# Tuning an antibody Fv against a Trichoderma ABM domain protein

The target is an ABM domain-containing protein from the fungus Trichoderma, and the sequence used here may be just one domain of it. The binding site spans a helical stretch, neighbouring loops and some strand residues, mixing charged side chains with hydrophobic patches.

Target sequence: MSTSEAIHQCVFIYPKPDKLDQVRQIFKQLADAAQADEPGSLVWAVHERDISAGEPMIVVWEIYENAAARLAHRQNPVHVKLVRVLTEDGLFARPVEIMPLNHLAGSLGPGLKKV

Starting antibody Fv: VH: EVQLQESGPSLVKPSQTLSLTCSVTGDSVTSNAWSWIRKFPGNKLEYMGYIAKDGSAYYHPSLKSRISITRDTSKNQYYLQLNSVTTEDTATYYCARYNSDYWGQGTSVTVSS VL: DIVLTQSPATLSVTPGDSVSLSCRASQSVDFYIHWYQQKSHESPRLLIKYEIQLASGIPSRFSGSGSGTDFTLSINSVETEDFGMYFCQQSFFQRSTFGGGTKLEIK

Here is the predicted structure of the unmutated complex.
Amino acid sequence: MSTSEAIHQCVFIYPKPDKLDQVRQIFKQLADAAQADEPGSLVWAVHERDISAGEPMIVVWEIYENAAARLAHRQNPVHVKLVRVLTEDGLFARPVEIMPLNHLAGSLGPGLKKV
Amino acid sequence: EVQLQESGPSLVKPSQTLSLTCSVTGDSVTSNAWSWIRKFPGNKLEYMGYIAKDGSAYYHPSLKSRISITRDTSKNQYYLQLNSVTTEDTATYYCARYNSDYWGQGTSVTVSS
Amino acid sequence: DIVLTQSPATLSVTPGDSVSLSCRASQSVDFYIHWYQQKSHESPRLLIKYEIQLASGIPSRFSGSGSGTDFTLSINSVETEDFGMYFCQQSFFQRSTFGGGTKLEIK
């Protein structure tokens, strides 16, 4: 499954309620860019908290093949541009959290590519 | 060409409020985010905070009880207010466009009796 | 809050030497690390943005590298105009902080 080189993390984003739709569109663009341009971004999946469960929150589940793949993601021009927008426009209610992870167990199901 | 210029008092007494102005030309204070940074004696820099494009401000946790960053769009200026200063607030204060494309020259402020 | 620790505090070198300056973050800042040079009586000058990107007008002898918590500024063949203070800054969204700085001085 995971190799010793793979990098796993989750990123937690807390949009201001009145900016939620704008933040949603930005993360859709980021996911599309990763899918189009970044073969080493093995998982780049955006989920959002169910609105009934509390404050708005977006979670990005990220798996990079290795350090070079994470670097390629960070250098993607779409990524660079949209990160400036996210911080400069005042879109977040509270700070972004990055949670580094180690793979423990599990695998992706066969139907996930269809998303 | 974007230019920033700090202005305000060079001497403030302890327990008073330090108020500084950054005048911006060549850009609009509503089109970007804008920062305040200070340099202490001994060459230590501290990022104090910034005002975002929507007018909300974000502050260093150690300062958040006594700092305010605001702007005036009609004058194209943004401001630092630091309450209850002590001699440890003696520093050179810089305004800068967020992520430091452009910086002011800095203004020296001494807090002394 | 995120603490950036720079080392060494002072580095004495002869022009022509190659050097590396370290910046370590107390938690991951991903690639949101930037490097500044500040000479006496000047405002900080941006050298490297986003870990590795050379800022406009900066000589190619400067380069950056890192790994989310450990970052390095490298200067290949130091020149006399390179002496001064060097600061790392993280801009992890709203939580920006600076490191304590490294002084690069002539031996």
């Amino acid at each position: 499954m995971s190799t010793s080189e793979a990098i796993h993390q989750c990123v937690f984003i807390y949009p201001k309620p009145d900016k939620l739709d704008q933040v949603r569109q930005i993360f859709k663009q980021l996911a599309d860019a990763a899918q189009a341009d970044e073969p080493g971004s093995l998982v780049w999946a955006v989920h959002e908290r169910d609105i009934s469960a509390g404050e708005p929150m977006i979670v990005v589940w990220e798996i990079y093949e290795n350090a070079a793949a994470r670097l390629a993601h960070r250098q993607n021009p779409v990524h660079v541009k949209l990160v400036r927008v996210l911080t400069e426009d005042g879109l977040f209610a509270r700070p972004v959290e990055i949670m580094p992870l180690n793979h423990l167990a599990g695998s992706l199901g066969p139907g996930l590519k269809k998303v | 060409e974007v230019q920033l210029q700090e202005s305000g008092p060079s001497l403030v007494k302890p327990s008073q409020t330090l108020s500084l102005t950054c005048s911006v030309t060549g850009d609009s204070v509503t089109s970007n985010a804008w920062s305040w940074i200070r340099k202490f004696p001994g060459n230590k820099l501290e990022y104090m905070g910034y005002i975002a494009k929507d007018g909300s401000a974000y502050y260093h946790p150690s300062l958040k009880s006594r700092i305010s960053i605001t702007r005036d769009t009609s004058k194209n200026q943004y401001y630092l207010q630091l309450n209850s200063v002590t001699t440890e607030d003696t520093a050179t204060y810089y305004c800068a466009r967020y992520n430091s494309d452009y910086w002011g020259q800095g203004t020296s402020v001494t807090v002394s009796s | 809050d995120i603490v950036l620790t720079q080392s060494p505090a002072t580095l004495s070198v002869t022009p022509g030497d190659s050097v590396s300056l370290s910046c370590r973050a107390s938690q991951s800042v991903d690639f949101y690390i930037h490097w500044y040079q500040q000479k006496s009586h000047e405002s900080p000058r941006l050298l490297i943005k986003y870990e590795i990107q050379l800022a406009s007008g900066i000589p190619s002898r400067f380069s950056g590298s890192g790994s989310g918590t450990d970052f390095t500024l490298s200067i290949n063949s130091v020149e006399t105009e390179d002496f001064g203070m060097y600061f790392c800054q993280q801009s992890f969204f709203q939580r920006s902080t600076f490191g304590g700085g490294t002084k690069l001085e002539i031996k």

All structures and outcomes here are computed by a structure prediction model rather than measured, so real binding may differ.

Binder residues carry the prefix H: for the heavy chain or L: for the light chain, and residues without a prefix belong to the target. Numbering runs sequentially along each chain.

In the starting model, the heavy chain grips the target from Thr87 to Gly90 and reaches Lys16 and Lys19. On the light chain, CDR-L1 and CDR-L2 face the helical surface around Arg74, while CDR-L3 covers Phe92, Pro95, Val96 and Ile98. Each mutant is made from, and compared with, the current lead, which at first is the starting Fv.

## H:Y98F

Replacing H:Tyr98 in CDR-H3 with phenylalanine leaves the ranking about the same. Both rings rest against Thr87 and Glu88, and they differ only by a hydroxyl. This suggests that the ring supplies the contact and the hydroxyl adds little. The starting Fv remains the current lead.

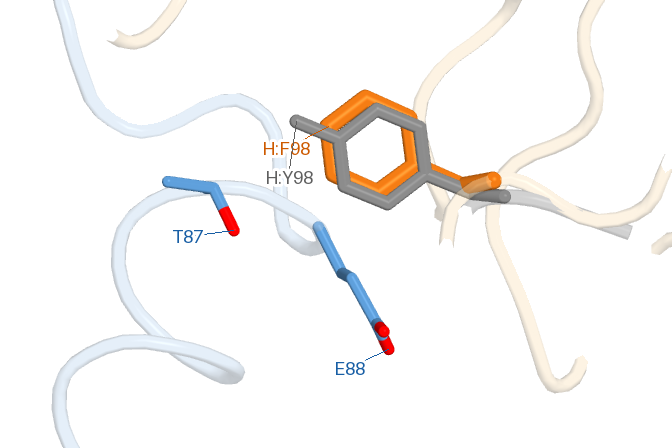
H:Y98F is shown with the old side chain in gray, the new one in orange and target residues Thr87 and Glu88 in blue. Dashes in these pictures mark polar contacts in a single prediction; the text goes by what most predictions agree on, which may be fewer bonds.

## L:E51Y

With tyrosine in place of L:Glu51 in CDR-L2, the mutant comes out level in the prediction. The glutamate forms a salt bridge with Arg74, whereas the tyrosine leans against Leu71. A hydrogen bond from L:Gln94 to the backbone of Phe92 also disappears. The new hydrophobic contact may offset the polar losses, or those bonds may be worth little. The replacement is not kept.

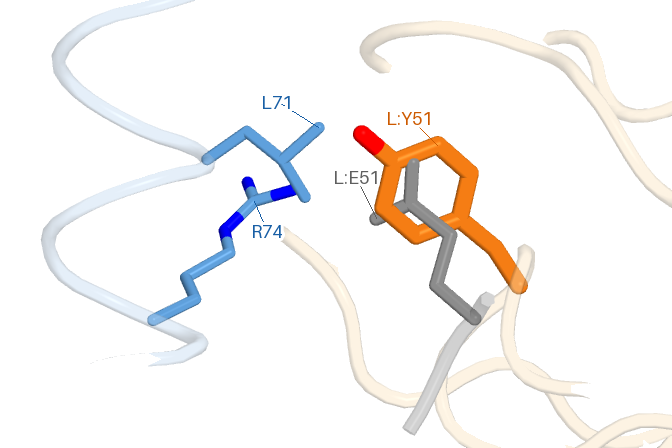
L:E51Y is shown beside target residues Leu71 and Arg74.

## L:I52T

Changing L:Ile52 in CDR-L2 to threonine makes no clear difference in silico. Isoleucine lies against Leu71 and Gln75, while the smaller, more polar threonine only grazes Gln75. L:Asp30 also loses contact with Ile98, and L:Gln94 again loses its hydrogen bond. These interactions appear dispensable, and the current lead stays as it is.

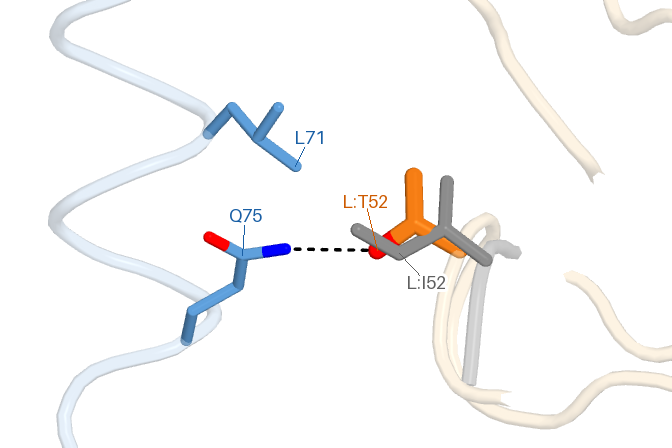
L:I52T appears with target residues Leu71 and Gln75.

## H:N32H

Histidine in place of H:Asn32 in CDR-H1 outperforms the current lead in silico. Both side chains make only marginal contact with Glu88, so the contacts do not explain the gain. An effect on the shape of the loop is possible but unproven. H:N32H is carried forward.

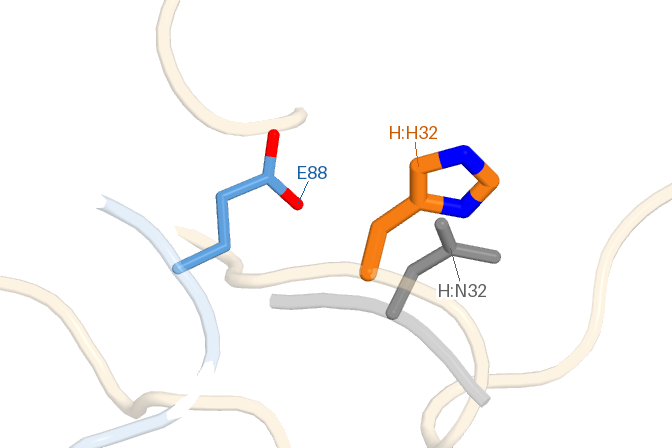
H:N32H is drawn next to target residue Glu88.

## L:F31V

The mutant with valine at L:Phe31 in CDR-L1 ranks alongside the current lead. Phenylalanine touches Arg74 and His79, and the shorter valine keeps only Arg74. Elsewhere, the L:Glu51 salt bridge to Arg74 opens, L:Tyr50 leaves Val83, and L:Phe93 leaves Leu86. Since these losses carry no evident cost, an aromatic ring seems unnecessary here. The valine is not adopted.

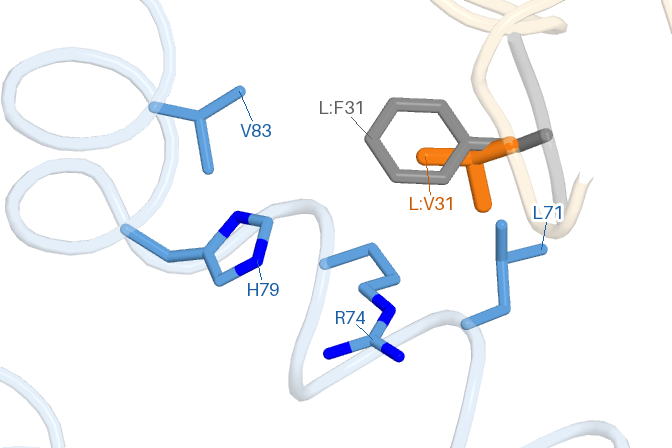
L:F31V is shown among target residues Leu71, Arg74, His79 and Val83.

## H:D54T

When H:Asp54 in CDR-H2 becomes threonine, the mutant comes out far behind in the prediction. The aspartate forms salt bridges with Lys16 and Lys19 and sits against Gly90. With threonine, the model cannot place the antibody reliably, so there are no new contacts to interpret.

A carboxylate suits this cluster of positive charge, which neutral threonine cannot balance. Lost charge pairing is the likely cause, although a branched side chain could also distort the loop. The aspartate stays.

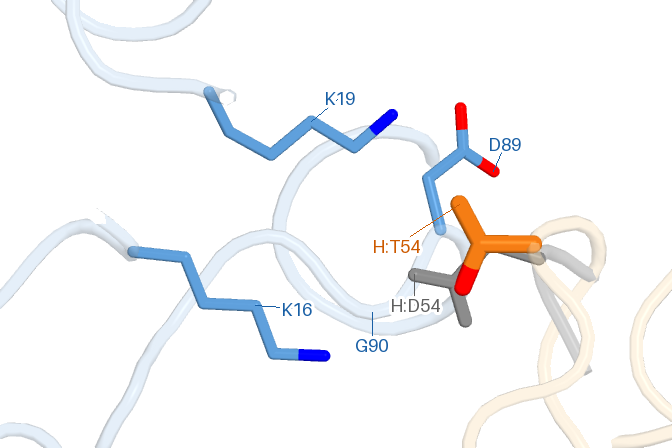
H:D54T is shown with target residues Lys16, Lys19, Asp89 and Gly90.

## L:V29G

Glycine at L:Val29 in CDR-L1 ranks far higher than the current lead. The valine has no consistent contact with the target, and the glycine only brushes Arg70 and Arg74. The bigger changes occur next door: L:Asp30 gains a hydrogen bond to Gln9, and L:Phe31 trades its packing against Arg74 for a backbone hydrogen bond to that residue. On the heavy chain, H:Tyr50 settles against Thr87, while H:Asp54 loses contact with Gly90 and H:Tyr58 loses its hydrogen bond to Lys16.

Glycine permits backbone shapes that valine disfavors, so it plausibly lets CDR-L1 refit against the target. A residue can thus matter through how it positions its neighbours. L:V29G joins H:N32H in the current lead.

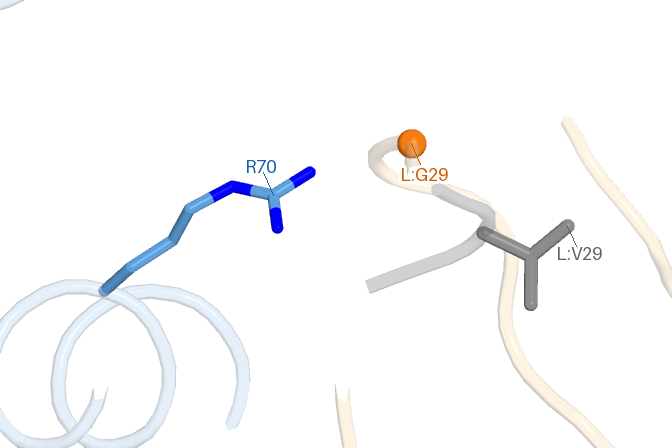
L:V29G is shown near target residue Arg70, with the old binder superimposed on the new pose.

## L:F31G

Reducing L:Phe31 to glycine gives a result on par with the current lead. The backbone hydrogen bond to Arg74 survives, as it needs no side chain. L:Asp30 adds its own backbone bond to Arg74, and L:Glu51 loses a hydrogen bond to Gln75. Together with the earlier valine mutant, this suggests that side-chain size matters little here. The current lead keeps its phenylalanine.

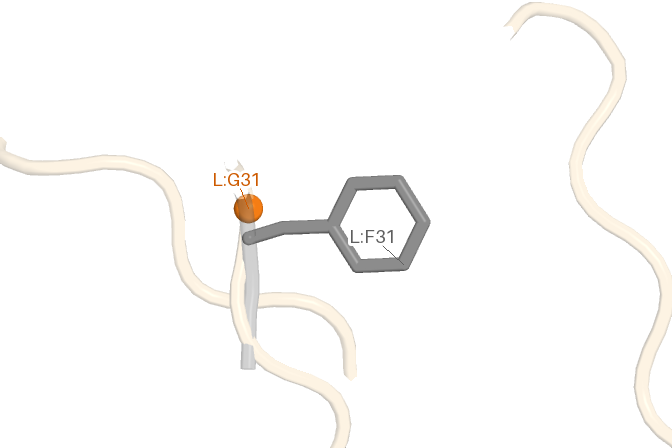
L:F31G is shown with no target residue close enough to be drawn.

## L:Q94T

Threonine in place of L:Gln94 in CDR-L3 comes out ahead in the prediction. In the current lead, the glutamine only skims Thr87, Phe92, Pro95 and Val96. The threonine nestles against Phe92, and H:Tyr58 now meets the same ring. Farther away, L:Tyr32 gains contact with His79.

A short side chain bearing a methyl group probably fits this hydrophobic spot better than a long, flexible amide. L:Q94T is carried forward with the earlier H:N32H and L:V29G.

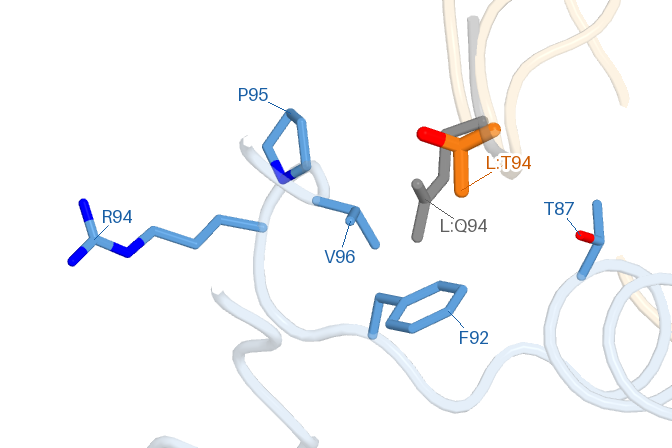
L:Q94T is drawn with target residues Thr87, Phe92, Arg94, Pro95 and Val96.

## H:S56A

The alanine replacement of H:Ser56 in CDR-H2 underperforms in silico. Serine hydrogen-bonds to Lys16, but alanine lacks the hydroxyl and hardly reaches the lysine. Nearby, H:Asp54 loses its salt bridge to Lys19. The hydroxyl therefore seems to help organize the polar network around these lysines, and the serine is retained.

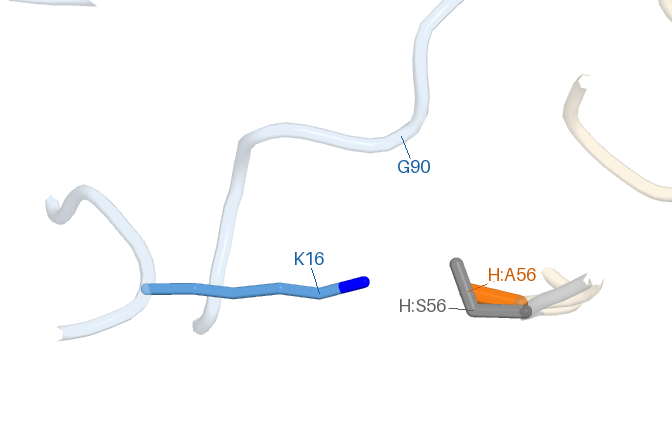
H:S56A appears beside target residues Lys16 and Gly90.

## H:N99I

Swapping H:Asn99 in CDR-H3 for isoleucine leaves the ranking essentially unchanged. Asparagine has no stable target contact, and isoleucine only just reaches Arg84. Backbone hydrogen bonds appear from H:Ala33 to Glu88 and from H:Tyr98 to Arg84, but L:Lys49 also comes close to the similarly charged Arg84. That repulsion may cancel the benefit of the new bonds. The replacement is set aside.

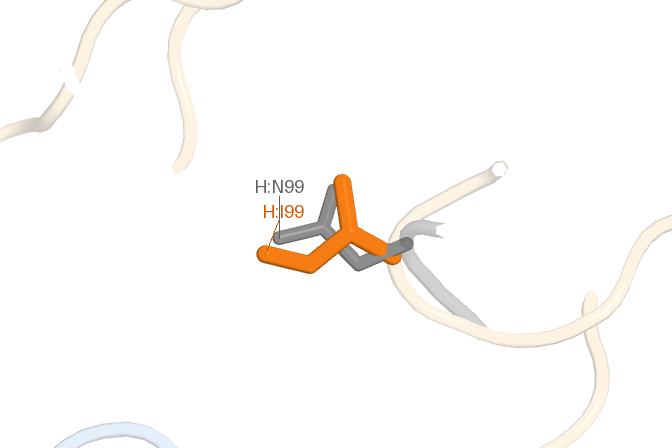
H:N99I is shown without target residues, as none lies near enough to be drawn.

## L:F92L

With leucine at L:Phe92 in CDR-L3, the mutant roughly ties with the current lead. The phenylalanine covers Val96 and Ile98, while leucine reaches only Ile98. H:Tyr58 and L:Thr94 lose contact with the target's own Phe92, and L:Ser67 leaves Leu71, but H:Tyr58 regains its hydrogen bond to Lys16. A smaller hydrophobic residue seems adequate, perhaps helped by that restored bond. The current lead is unchanged.

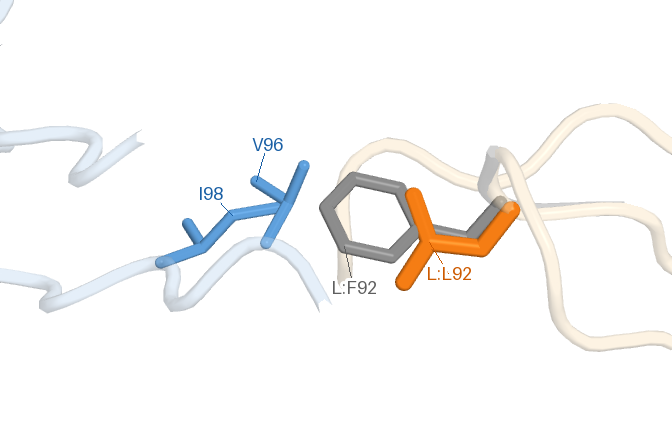
L:F92L is shown with target residues Val96 and Ile98.

## H:Y58G

Replacing H:Tyr58 in CDR-H2 with glycine gives a mutant that ranks far lower. The tyrosine lies against Gly90 and Phe92 and hydrogen-bonds to their backbone, whereas glycine makes no lasting contact. H:Tyr50 also loses both its hydrogen bond and its packing at Thr87, and L:Tyr32 leaves His79. A backbone hydrogen bond does form between H:Ala33 and Glu88.

Tyrosine offers a ring for hydrophobic surface and a hydroxyl for exposed backbone, and this target loop presents both. Removing it probably loosens the surrounding grip as well. The tyrosine stays.

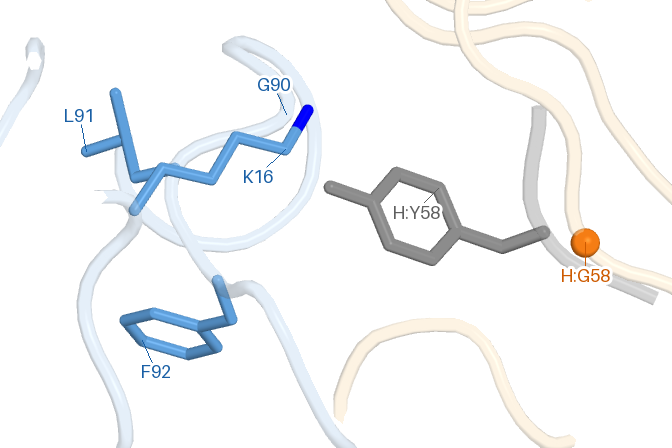
H:Y58G is drawn with target residues Lys16, Gly90, Leu91 and Phe92.

## H:A33Y

Tyrosine at H:Ala33 in CDR-H1 underperforms by a wide margin in silico. The alanine's methyl group fits against Glu88, and with tyrosine the model finds no dependable binding arrangement. The simplest inference is that there is too little room for a large ring. The current lead keeps its alanine.

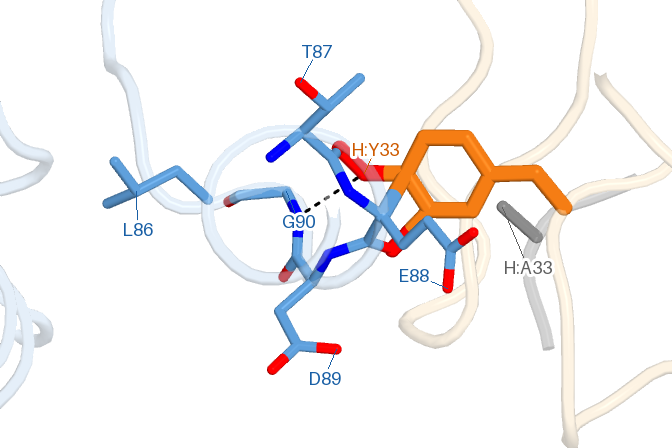
H:A33Y is shown alongside the target segment from Leu86 to Gly90.

## L:I52T on the current lead

Threonine at L:Ile52, now combined with H:N32H, L:V29G and L:Q94T, again ranks about the same. In this background, both isoleucine and threonine make only glancing contact with Gln75. A neutral result in both settings strengthens the case that the position is peripheral. The replacement is not kept.

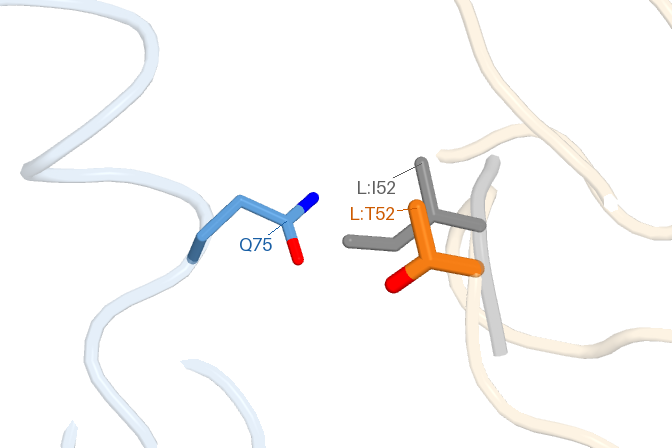
L:I52T is shown next to target residue Gln75.

## The resulting design

The best design overall carries H:N32H, L:V29G and L:Q94T. It ranks far higher than the starting Fv, and its interface is predicted with confidence.

Final Fv: VH: EVQLQESGPSLVKPSQTLSLTCSVTGDSVTSHAWSWIRKFPGNKLEYMGYIAKDGSAYYHPSLKSRISITRDTSKNQYYLQLNSVTTEDTATYYCARYNSDYWGQGTSVTVSS VL: DIVLTQSPATLSVTPGDSVSLSCRASQSGDFYIHWYQQKSHESPRLLIKYEIQLASGIPSRFSGSGSGTDFTLSINSVETEDFGMYFCQQSFFTRSTFGGGTKLEIK

In this model, CDR-L1 engages Arg70 through hydrogen bonds from L:Ser28 and the L:Gly29 backbone, plus a salt bridge from L:Asp30. That aspartate also lies near Glu62, a possible repulsion that no mutant tests.

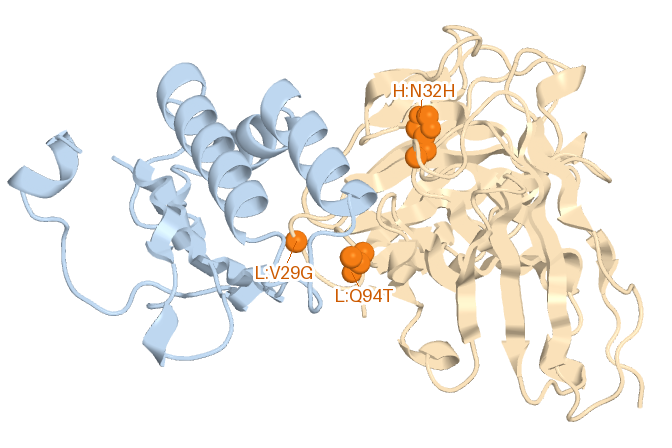
The whole final complex is shown with the target in pale blue, the binder in pale orange and the side chains that differ from the start as orange spheres.

## What this target wants from a binder

The predictions favor a binder anchored by CDR-H2, with a negative charge at H:Asp54 for Lys16 and Lys19, a small hydroxyl side chain at H:Ser56, and the ring and hydroxyl of H:Tyr58 against Gly90 and Phe92. They also favor a small residue at H:Ala33, facing Glu88. H:Tyr50, H:Lys53, L:Tyr32 and L:Phe93 make substantial modelled contacts, but their preferences are untested.

The predicted gains come from positions that had little direct contact before replacement. The model prefers glycine at L:29, apparently to refit CDR-L1, compact threonine at L:94 beside the target's Phe92, and histidine at H:32 for reasons that remain unclear. H:98, H:99, L:31, L:51, L:52 and L:92 tolerate the replacements tried without benefiting from them.

The predictions argue against removing the polar partners of Lys16 and Lys19, stripping the side chain from H:Tyr58, or crowding Glu88 with a bulky residue at H:33.